Target sequence, ferrous iron transport protein A from Bacteroidota: MNIRSVADLTPGESGIINGFMDDALSLKLLEMGCLPGQPIKFNFAAPFGDPICVSVAGYNLSLRLDEAITISIQ

Starting antibody Fv: VH: QVQLVQSGAEVKKPGASVKVSCKAFGYTFTDYVMHWVRQAPGQGLEWVGWIYPENGDTNYAQKFQGRVTMTRDTSISTAYMELSRLRSDDTAVYYCARLSAQDGPYMIWGQGTMVTVSS VL: DIQMTQSPSSVSASVGDRVTIACRASESISKFLNWYQQRPGKAPQLLIYAADNLQSGVPSRFSGSGSGTDFTLTINSLQPEDFATYYCQQLWFLPLTFGGGTKLEIK

In silico complex, binder last:
């Protein structure tokens, strides 16, 4: 299965959330409305490339790369 | 304030095509994926596919692959679903729907479009 | 695809009864499950989101529970307006799939 994750996005690129690979982070994202079928956009990375800033469901979120890899995109 | 308004009911013969429209109000149309879901009379809900209006990307349920085409016109904030080679079991109400944003994890539905396929 | 199995497919009940509807996912979906009520000729209306959160404006006689694969919707003290069809929907992984529905009929 070739699954891209949010960590595979480049600055300015958007993906469509496909699903989740981990329960822990996903519950927080559920509460924010960050769901499969929502677009997610990579805005920029911190100076060392981690964390990254993304936009989803009307939020700007800071994600560590080890969190971003658990969010599957299409 | 978000509202999805669909085109009117259609009656078609087997073998024809139908194109249902869904006009979006109250939000930036290109910022959200549009889902299509159908429901045959007395039956459950069946996901048909989605389109992302920003770039026109689509994803279709396997059952509809090869018969469904989803498009959009961003100048009038309208999504379209076209189903070809209609048969009687395509008789259903077709809904467009959008996922909510900051106000919770649910779908916002259009009013539905009845498509009847009969001889 | 994640398959959602609802049971029972229909239930006959009287006003004042307690009714419980089950929904089972083919794999864990955490708490990513919504419950909808649908009246004839209308689009589905949200009742419960994230397994157990009551949507604003929904009467407190409705409640949801579950996590993982097994979920329930409970209606306490059934009212005449509650006779409708109920659907669960998973929001864990595309495609977003629905249960087959449970039709609640007056006895």
């Amino acid at each position: 299965m070739n699954i891209r994750s949010v960590a595979d996005l480049t600055p300015g690129e958007s993906g469509i959330i496909n699903g989740f690979m981990d329960d822990a982070l996903s519950l927080k994202l559920l509460e924010m409305g960050c769901l499969p079928g929502q677009p997610i956009k990579f805005n920029f990375a911190a100076p060392f490339g981690d964390p990254i800033c993304v936009s989803v469901a009307g939020y700007n979120l800071s994600l560590r790369l080890d969190e971003a890899i658990t969010i599957s995109i299409q | 304030q978000v509202q999805l308004v669909q085109s009117g009911a259609e009656v078609k013969k087997p073998g024809a095509s139908v194109k249902v429209s869904c006009k979006a109000f109250g939000y930036t149309f290109t910022d959200y994926v549009m889902h299509w879901v159908r429901q045959a009379p007395g039956q459950g809900l069946e996901w048909v596919g989605w389109i992302y209006p920003e770039n026109g990307d689509t994803n279709y349920a396997q059952k509809f692959q090869g018969r469904v085409t989803m498009t959009r016109d961003t100048s009038i904030s309208t999504a379209y679903m076209e189903l070809s080679r209609l048969r009687s079991d395509d008789t259903a109400v077709y809904y467009c729907a959008r996922l909510s944003a900051q106000d919770g994890p649910y779908m916002i539905w259009g009013q539905g479009t009845m498509v009847t396929v009969s001889s | 695809d994640i398959q959602m199995t609802q049971s029972p497919s229909s239930v006959s009940a009287s006003v004042g009864d307690r009714v419980t509807i089950a929904c089972r996912a083919s794999e864990s979906i955490s708490k990513f499950l919504n419950w909808y009520q649908q009246r004839p000729g209308k689009a589905p209306q949200l009742l419960i989101y994230a397994a157990d959160n009551l949507q604003s404006g929904v009467p407190s006689r409705f409640s949801g529970s579950g996590s993982g694969t097994d979920f329930t919707l409970t209606i306490n003290s059934l009212q005449p307006e509650d006779f409708a069809t109920y659907y669960c929907q998973q929001l864990w992984f595309l495609p977003l799939t629905f249960g087959g529905g449970t039709k609640l009929e007056i006895k």

The site on the target comprised a helix carrying S26, L27 and L30, the segment from L35 to P39, a strand running from I16 to F20, and the terminal Q74. VH covered I16 and much of the L35 to P39 segment, while VL met the helix and formed backbone hydrogen bonds with N18 and F20.

Numbering is sequential along each chain and follows no antibody scheme. Binder residues are marked VH or VL, and unmarked residues belong to the target. All structures and changes in binding were computed, and none was measured.

## Mutant 1

In the variant with VL S30->I and VL F93->R, predicted binding was stronger than in the starting design. The isoleucine rested against D23 and L27, which serine had only grazed. The arginine kept phenylalanine's contact with N18 but gave up G19 and S72, and VL W92 lost its backbone hydrogen bond with F20. Closer packing on the helix may have outweighed these losses, although neither substitution was tested alone. This mutant became the working design.

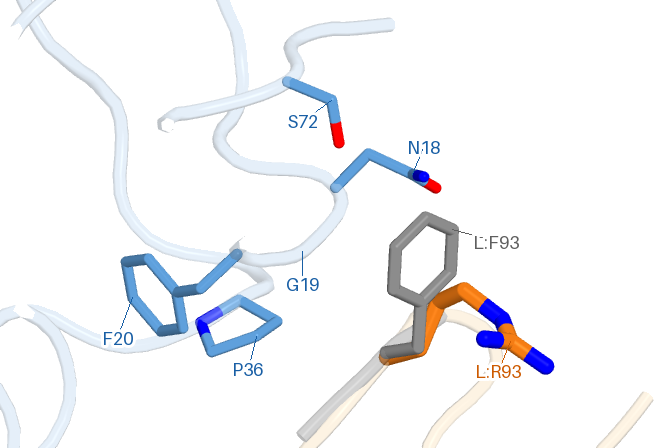
VL F93->R near N18, G19 and S72, with the old side chain gray, the new one orange and target residues blue. Dashes in these pictures mark polar contacts in a single prediction; the discussion ignores those that don't recur across predictions.

## Mutant 2

In the model, VH Y52->V appeared to leave the binder much worse at binding the target. Tyrosine had spanned I16 and P39, whereas valine reached only I16. The short side chain probably could not cover this nonpolar patch, and tyrosine was retained.

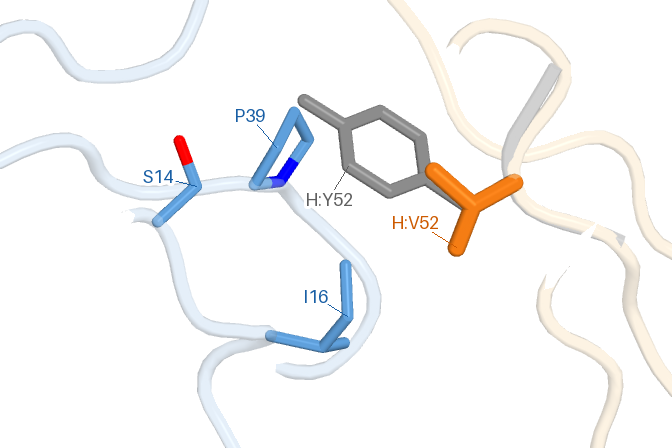
VH Y52->V beside target S14, I16 and P39.

## Mutant 3

With VH V33->Y, VH Y52->H and VL L94->Q, predicted binding worsened greatly. In the working design, VH V33 had touched I16 and G37, VH Y52 had covered I16 and P39, and VL L94 had lain against N18, P36, G37 and Q74. The mutant could not be placed reliably on the target, so its contacts offered no explanation. It was discarded.

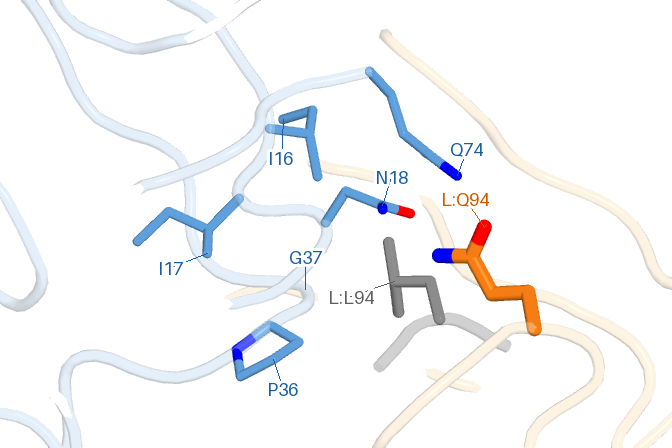
VL L94->Q, laid onto the earlier design's pose, near target N18, P36, G37 and Q74.

## Mutant 4

In silico, VL F32->L lowered affinity for the target. The phenylalanine ring had sat among F20, S26, L30 and L35, but leucine kept only L30. VH V33, VH A101 and VH P105 also lost contacts, while VH D31 gained one with A57. In this background, leucine seemed to fill the space beside the helix less well, and it was not adopted.

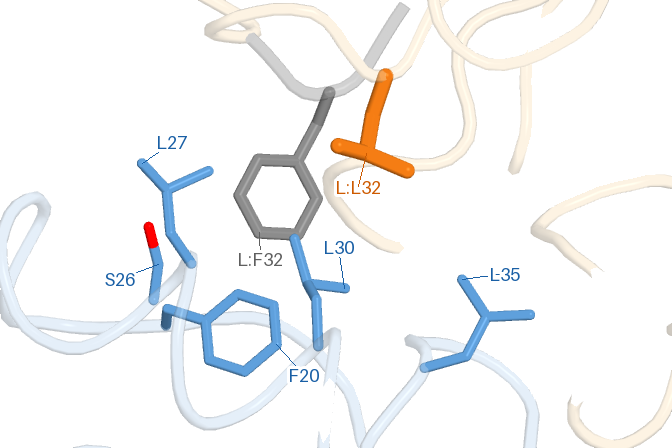
VL F32->L among target F20, S26, L30 and L35.

## Mutant 5

For the variant combining VL F32->L with VL L94->D, binding was predicted to deteriorate sharply. VL L32 met F20, S26 and L27 but lacked the ring's contacts with L30 and L35. VL D94 kept the contacts with N18, P36 and G37 and hydrogen-bonded to Q74. VL W92 regained its backbone bond with F20, but VL I30 lost L27 and VL A50 lost L30. A poorer fit along the helix may have contributed, and the working design was unchanged.

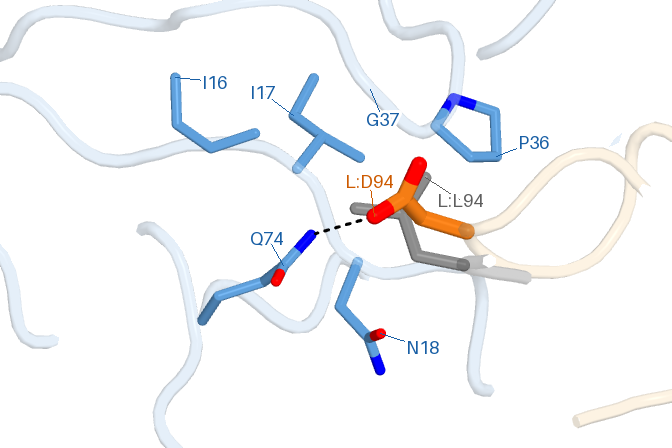
VL L94->D beside target N18, P36, G37 and Q74.

## Mutant 6

Given VH A101->L, VL F32->V and VL L91->H, modelled binding dropped. VH L101 reached G33 and L35 instead of A57, and VL H91 kept L35 while adding a hydrogen bond to the P36 backbone. VL V32, however, touched only L30, leaving F20, S26 and L35. Loss of the ring may have outweighed the gains, but the effects were not separated. None of the substitutions was kept.

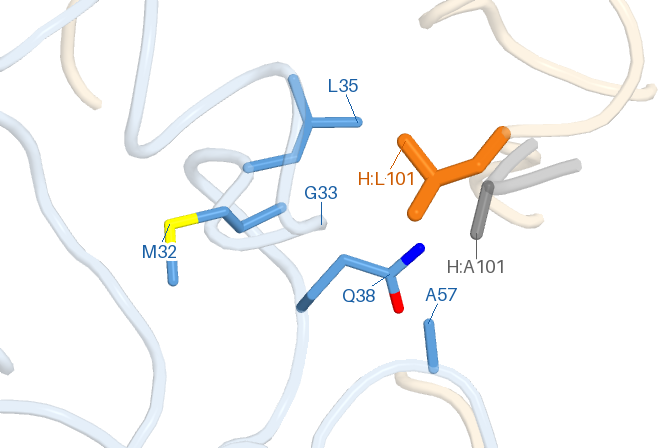
VH A101->L near target G33, L35 and A57.

## Mutant 7

In the VL L94->D variant, the predicted association with the target was far weaker than in the working design. Aspartate preserved the backbone bond with N18 and hydrogen-bonded to Q74, but it lost leucine's packing against P36 and G37. In this setting, the new bond may not have repaid the cost of partly burying a charge. Leucine stayed in place.

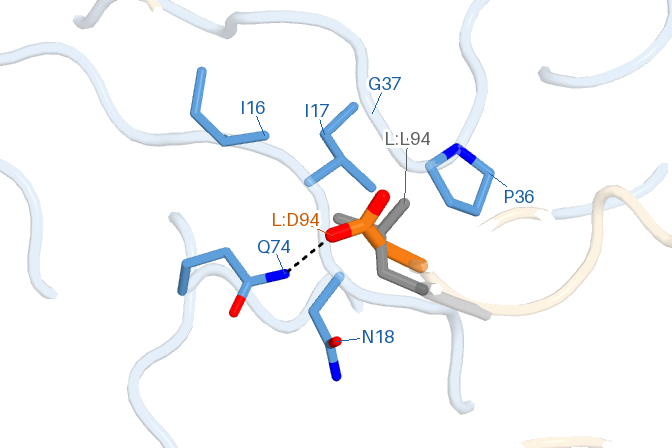
VL L94->D with target I16, N18, P36, G37 and Q74.

## Mutant 8

In the model, VH V33->L and VH W50->M appeared to make the Fv a much poorer binder. The leucine added P39 to valine's contacts with I16 and G37. Methionine kept I16 but lost tryptophan's contact with Q74, and VH Y52 no longer touched I16. The pair may have disturbed the aromatic packing around I16, and it was rejected.

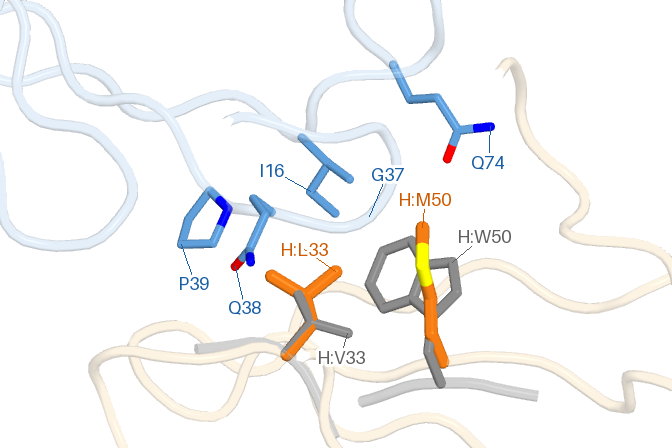
VH V33->L and VH W50->M around target I16, G37, P39 and Q74.

## Mutant 9

With VL A50->D and VL L96->T, computed binding worsened greatly. Alanine had rested on L30, which aspartate only brushed, and threonine lost leucine's faint contact with P36. VH contacts with G37, L35 and A57 also disappeared. A carboxylate is a poor partner for the nonpolar L30, although its share of the loss was not isolated. Both substitutions were dropped.

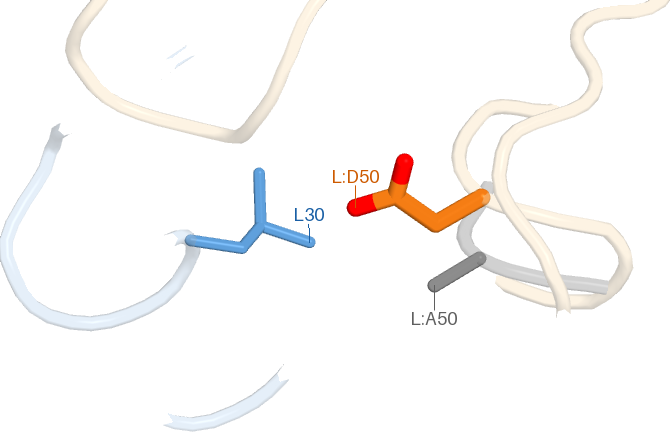
VL A50->D next to target L30.

## Mutant 10

In silico, VH P105->V reduced affinity for the target. Proline had bridged L30 and L35, whereas valine lay against G33 and L35. VH V33 lost G37 and VH L99 lost L35, although VH N59 gained packing with Q74. The rigid proline may have held the third VH binding loop in a shape suited to these leucines, and it was retained.

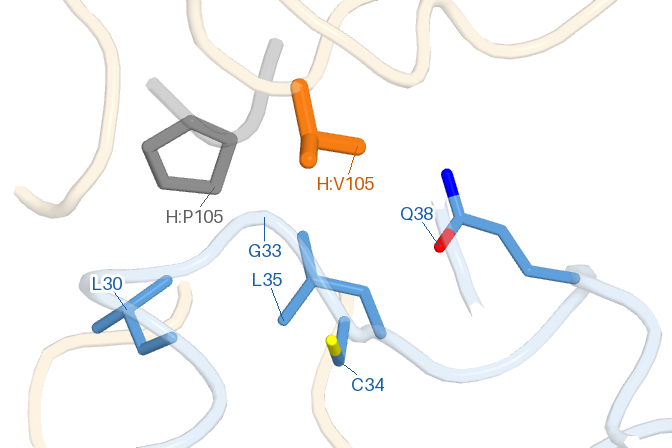
VH P105->V near target L30, G33 and L35.

## Mutant 11

For the variant with VH Q102->A and VL F32->Y, binding was predicted to deteriorate. Neither residue at VH position 102 made lasting contact with the target. The tyrosine kept all of phenylalanine's partners and added hydrogen bonds to the backbone of S26 and L30. The contacts therefore did not explain the decline, and the mutant was set aside.

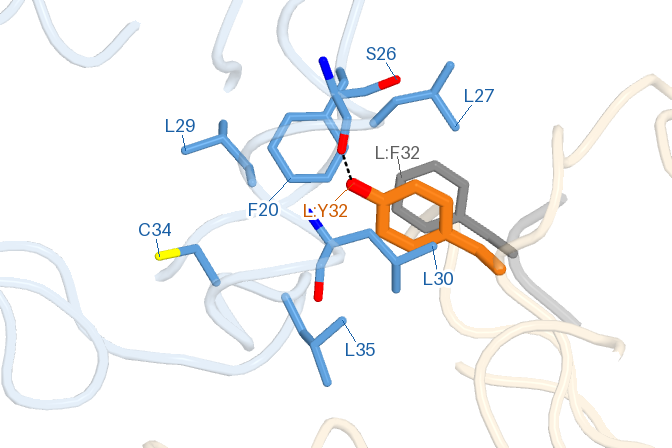
VL F32->Y among target F20, S26, L30 and L35.

## Mutant 12

Given VL F32->Y and VL R93->Y, modelled binding fell steeply. VL Y32 again added bonds to the helix backbone, and VL Y93 touched G19 as well as arginine's partner, N18. These gains did not account for the result. Burial of a hydroxyl or removal of the positive charge may have been costly, and neither substitution was kept.

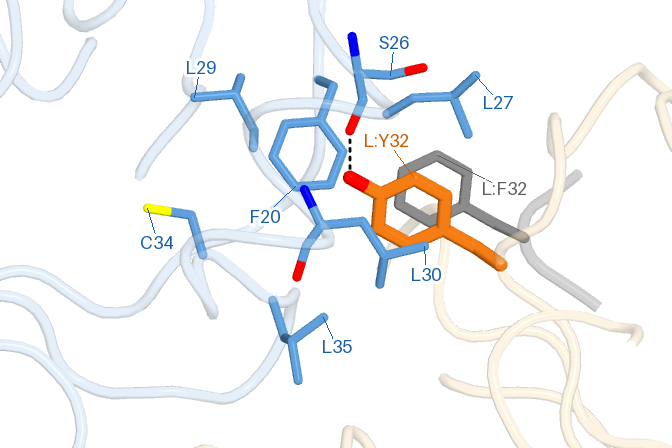
VL F32->Y beside target S26, L27, L29 and L30.

## Mutant 13

In the variant with VH S100->P, VL F32->Y and VL W92->Y, predicted binding was far weaker than in the working design. The proline met L35 and made a backbone hydrogen bond to Q38, where serine had made only glancing contacts. VL Y32 added P36 and a bond to the S26 backbone. VL Y92, however, merely skimmed the surface where tryptophan had pressed against F20 and S26. That loss was a plausible contributor, though every mutant carrying VL Y32 had also declined. The set was rejected.

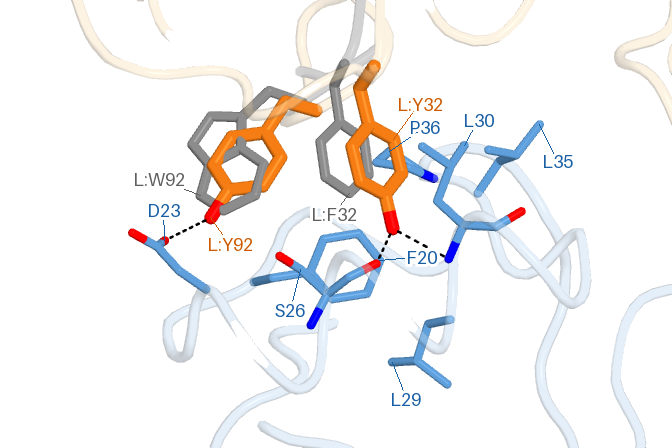
VL F32->Y and VL W92->Y near target F20, S26, L30 and P36.

## Mutant 14

In the model, VL I30->S, VL F32->L and VL L94->D appeared to leave the binder better at binding the target. The restored serine kept D23 and released L27, while VL L32 gave up L35 and settled among F20, S26, L27 and L30. VL D94 held N18, P36 and G37 and hydrogen-bonded to Q74. VL W92 recovered its backbone bond with F20 and reached D23, and VL L91 gained L30, although some VH contacts were lost.

This sequence differed from mutant 5 only at VL position 30, so serine in place of isoleucine turned a large predicted loss into a gain. The smaller residue may have let VL L32 seat properly against the helix. Substitutions that had each been unfavorable alone thus worked in a new context, and this mutant became the working design.

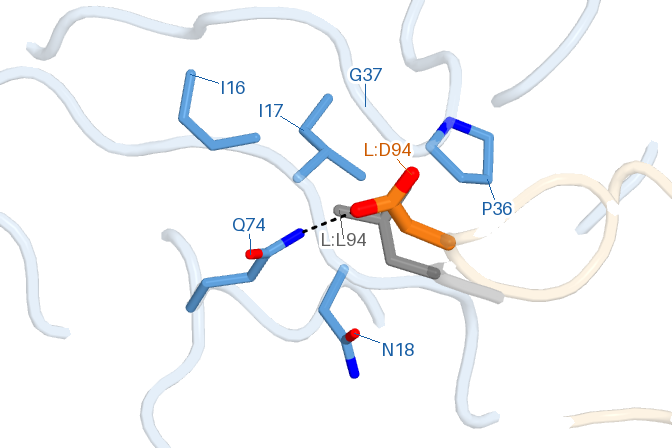
VL L94->D near target I17, N18, P36, G37 and Q74.

## Mutant 15

With VH H35->T and VL L96->Y, predicted binding worsened severely. The histidine had lightly touched G37, and the leucine had lain against P36. No dependable arrangement of the complex emerged, so crowding of P36 by the larger tyrosine remained a conjecture. The pair was discarded.

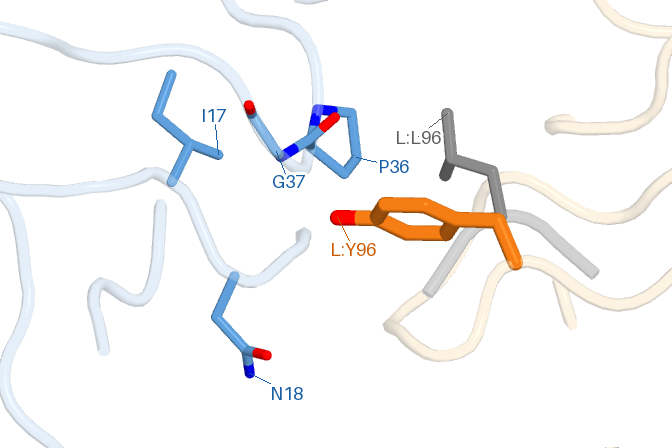
VL L96->Y, laid onto the earlier design's pose, near target N18, P36 and G37.

## Mutant 16

In silico, VL S30->K greatly lowered affinity for the target. Lysine contacted D23 as serine had, without forming a salt bridge, and VL R93 lost a contact with G19. These small differences did not explain so large a decline, but the result was consistent with a need for a small residue here alongside VL L32. Serine was retained.

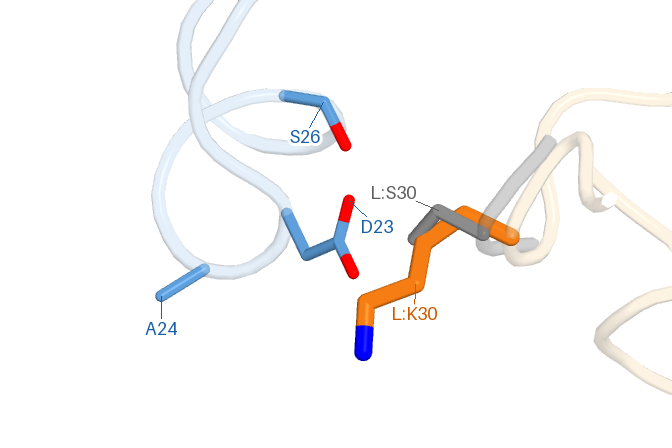
VL S30->K beside target D23, A24 and S26.

## Mutant 17

For the VH Y106->N variant, binding was predicted to improve. Tyrosine had made no stable contact with the target, and asparagine only grazed L35. Elsewhere, VH H35 gained a hydrogen bond to the G37 backbone, and VH L99 closed against G37. The benefit was therefore probably indirect, with the smaller side chain letting neighboring residues settle. The substitution joined the working design.

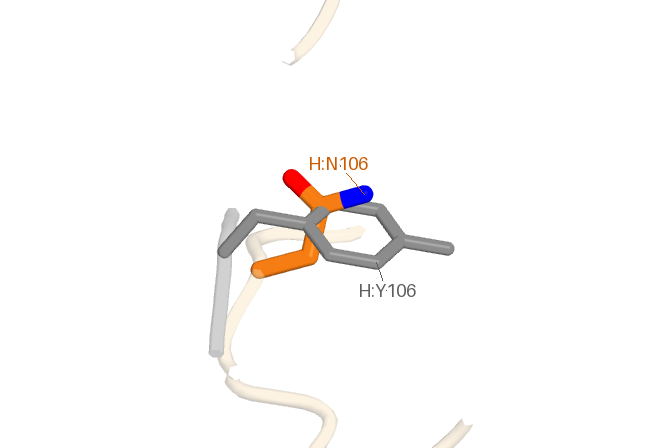
VH Y106->N, with no target residue close enough to be drawn.

## Mutant 18

Given VL Y49->H, VL R93->L and VL D94->R, modelled binding dropped sharply. The framework histidine hydrogen-bonded to E31, where tyrosine had made no lasting contact, and VL L93 kept N18. VL R94 added contact with I16 and hydrogen bonds to N18 and the I17 backbone, but it left G37. VH H35 also lost its bond to G37, and VH V33 lost P39. The long arginine may have displaced this segment, although its effect was not isolated. The mutant was rejected.

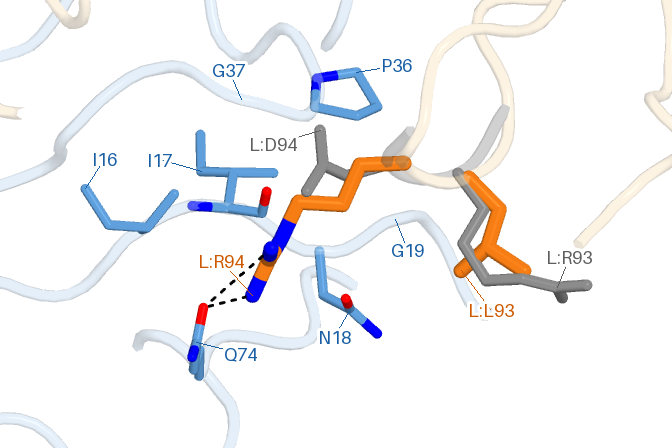
VL D94->R and VL R93->L near target I16, I17, N18, G37 and Q74.

## Final design and site preferences

The best design overall was mutant 17: VH: QVQLVQSGAEVKKPGASVKVSCKAFGYTFTDYVMHWVRQAPGQGLEWVGWIYPENGDTNYAQKFQGRVTMTRDTSISTAYMELSRLRSDDTAVYYCARLSAQDGPNMIWGQGTMVTVSS VL: DIQMTQSPSSVSASVGDRVTIACRASESISKLLNWYQQRPGKAPQLLIYAADNLQSGVPSRFSGSGSGTDFTLTINSLQPEDFATYYCQQLWRDPLTFGGGTKLEIK

It differed from the start by VH Y106->N, VL F32->L, VL F93->R and VL L94->D. It was predicted to bind far better than the starting design, and its interface was modelled with confidence.

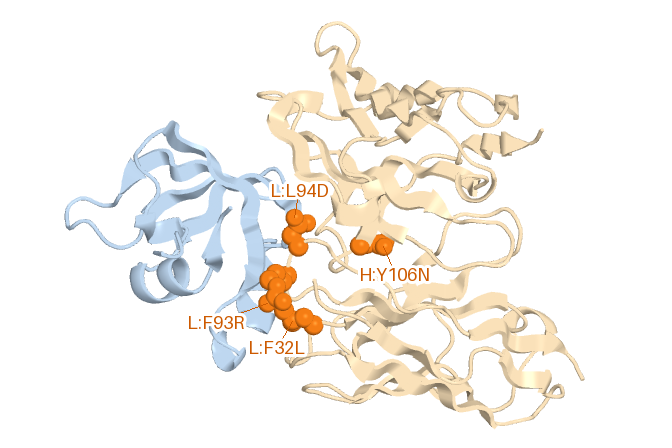
The final complex, with the target pale blue, the binder pale orange and side chains that differ from the start as orange spheres.

On the VH side, the predictions favored large aromatics at VH W50 and VH Y52 over I16, with the tyrosine and a compact VH V33 reaching P39. Nonpolar VH L99 and VH P105 covered L35 and its surroundings, and VH H35 bonded to the G37 backbone when VH position 106 held the smaller asparagine.

On the VL side, they favored a small serine at position 30 together with leucine at 32 against the helix. VL W92 and VL D94 anchored the strand through backbone bonds with F20 and N18, with the tryptophan supplying broad packing and the aspartate bonding to Q74. VL R93 lay against N18, although its contribution was never isolated. VL L32 and VL D94 were favored only as a set with VL S30.

The predictions argued against shortening VH Y52, replacing VH P105 with valine, or placing lysine at VL position 30. Combinations containing tyrosine at VL position 32, a charge beside L30 or a replacement for VL L96 also fared poorly. Extra hydrogen bonds repeatedly failed to raise predicted binding, which suggested that a close fit around I16, F20, L30 and the L35 to P39 segment mattered more.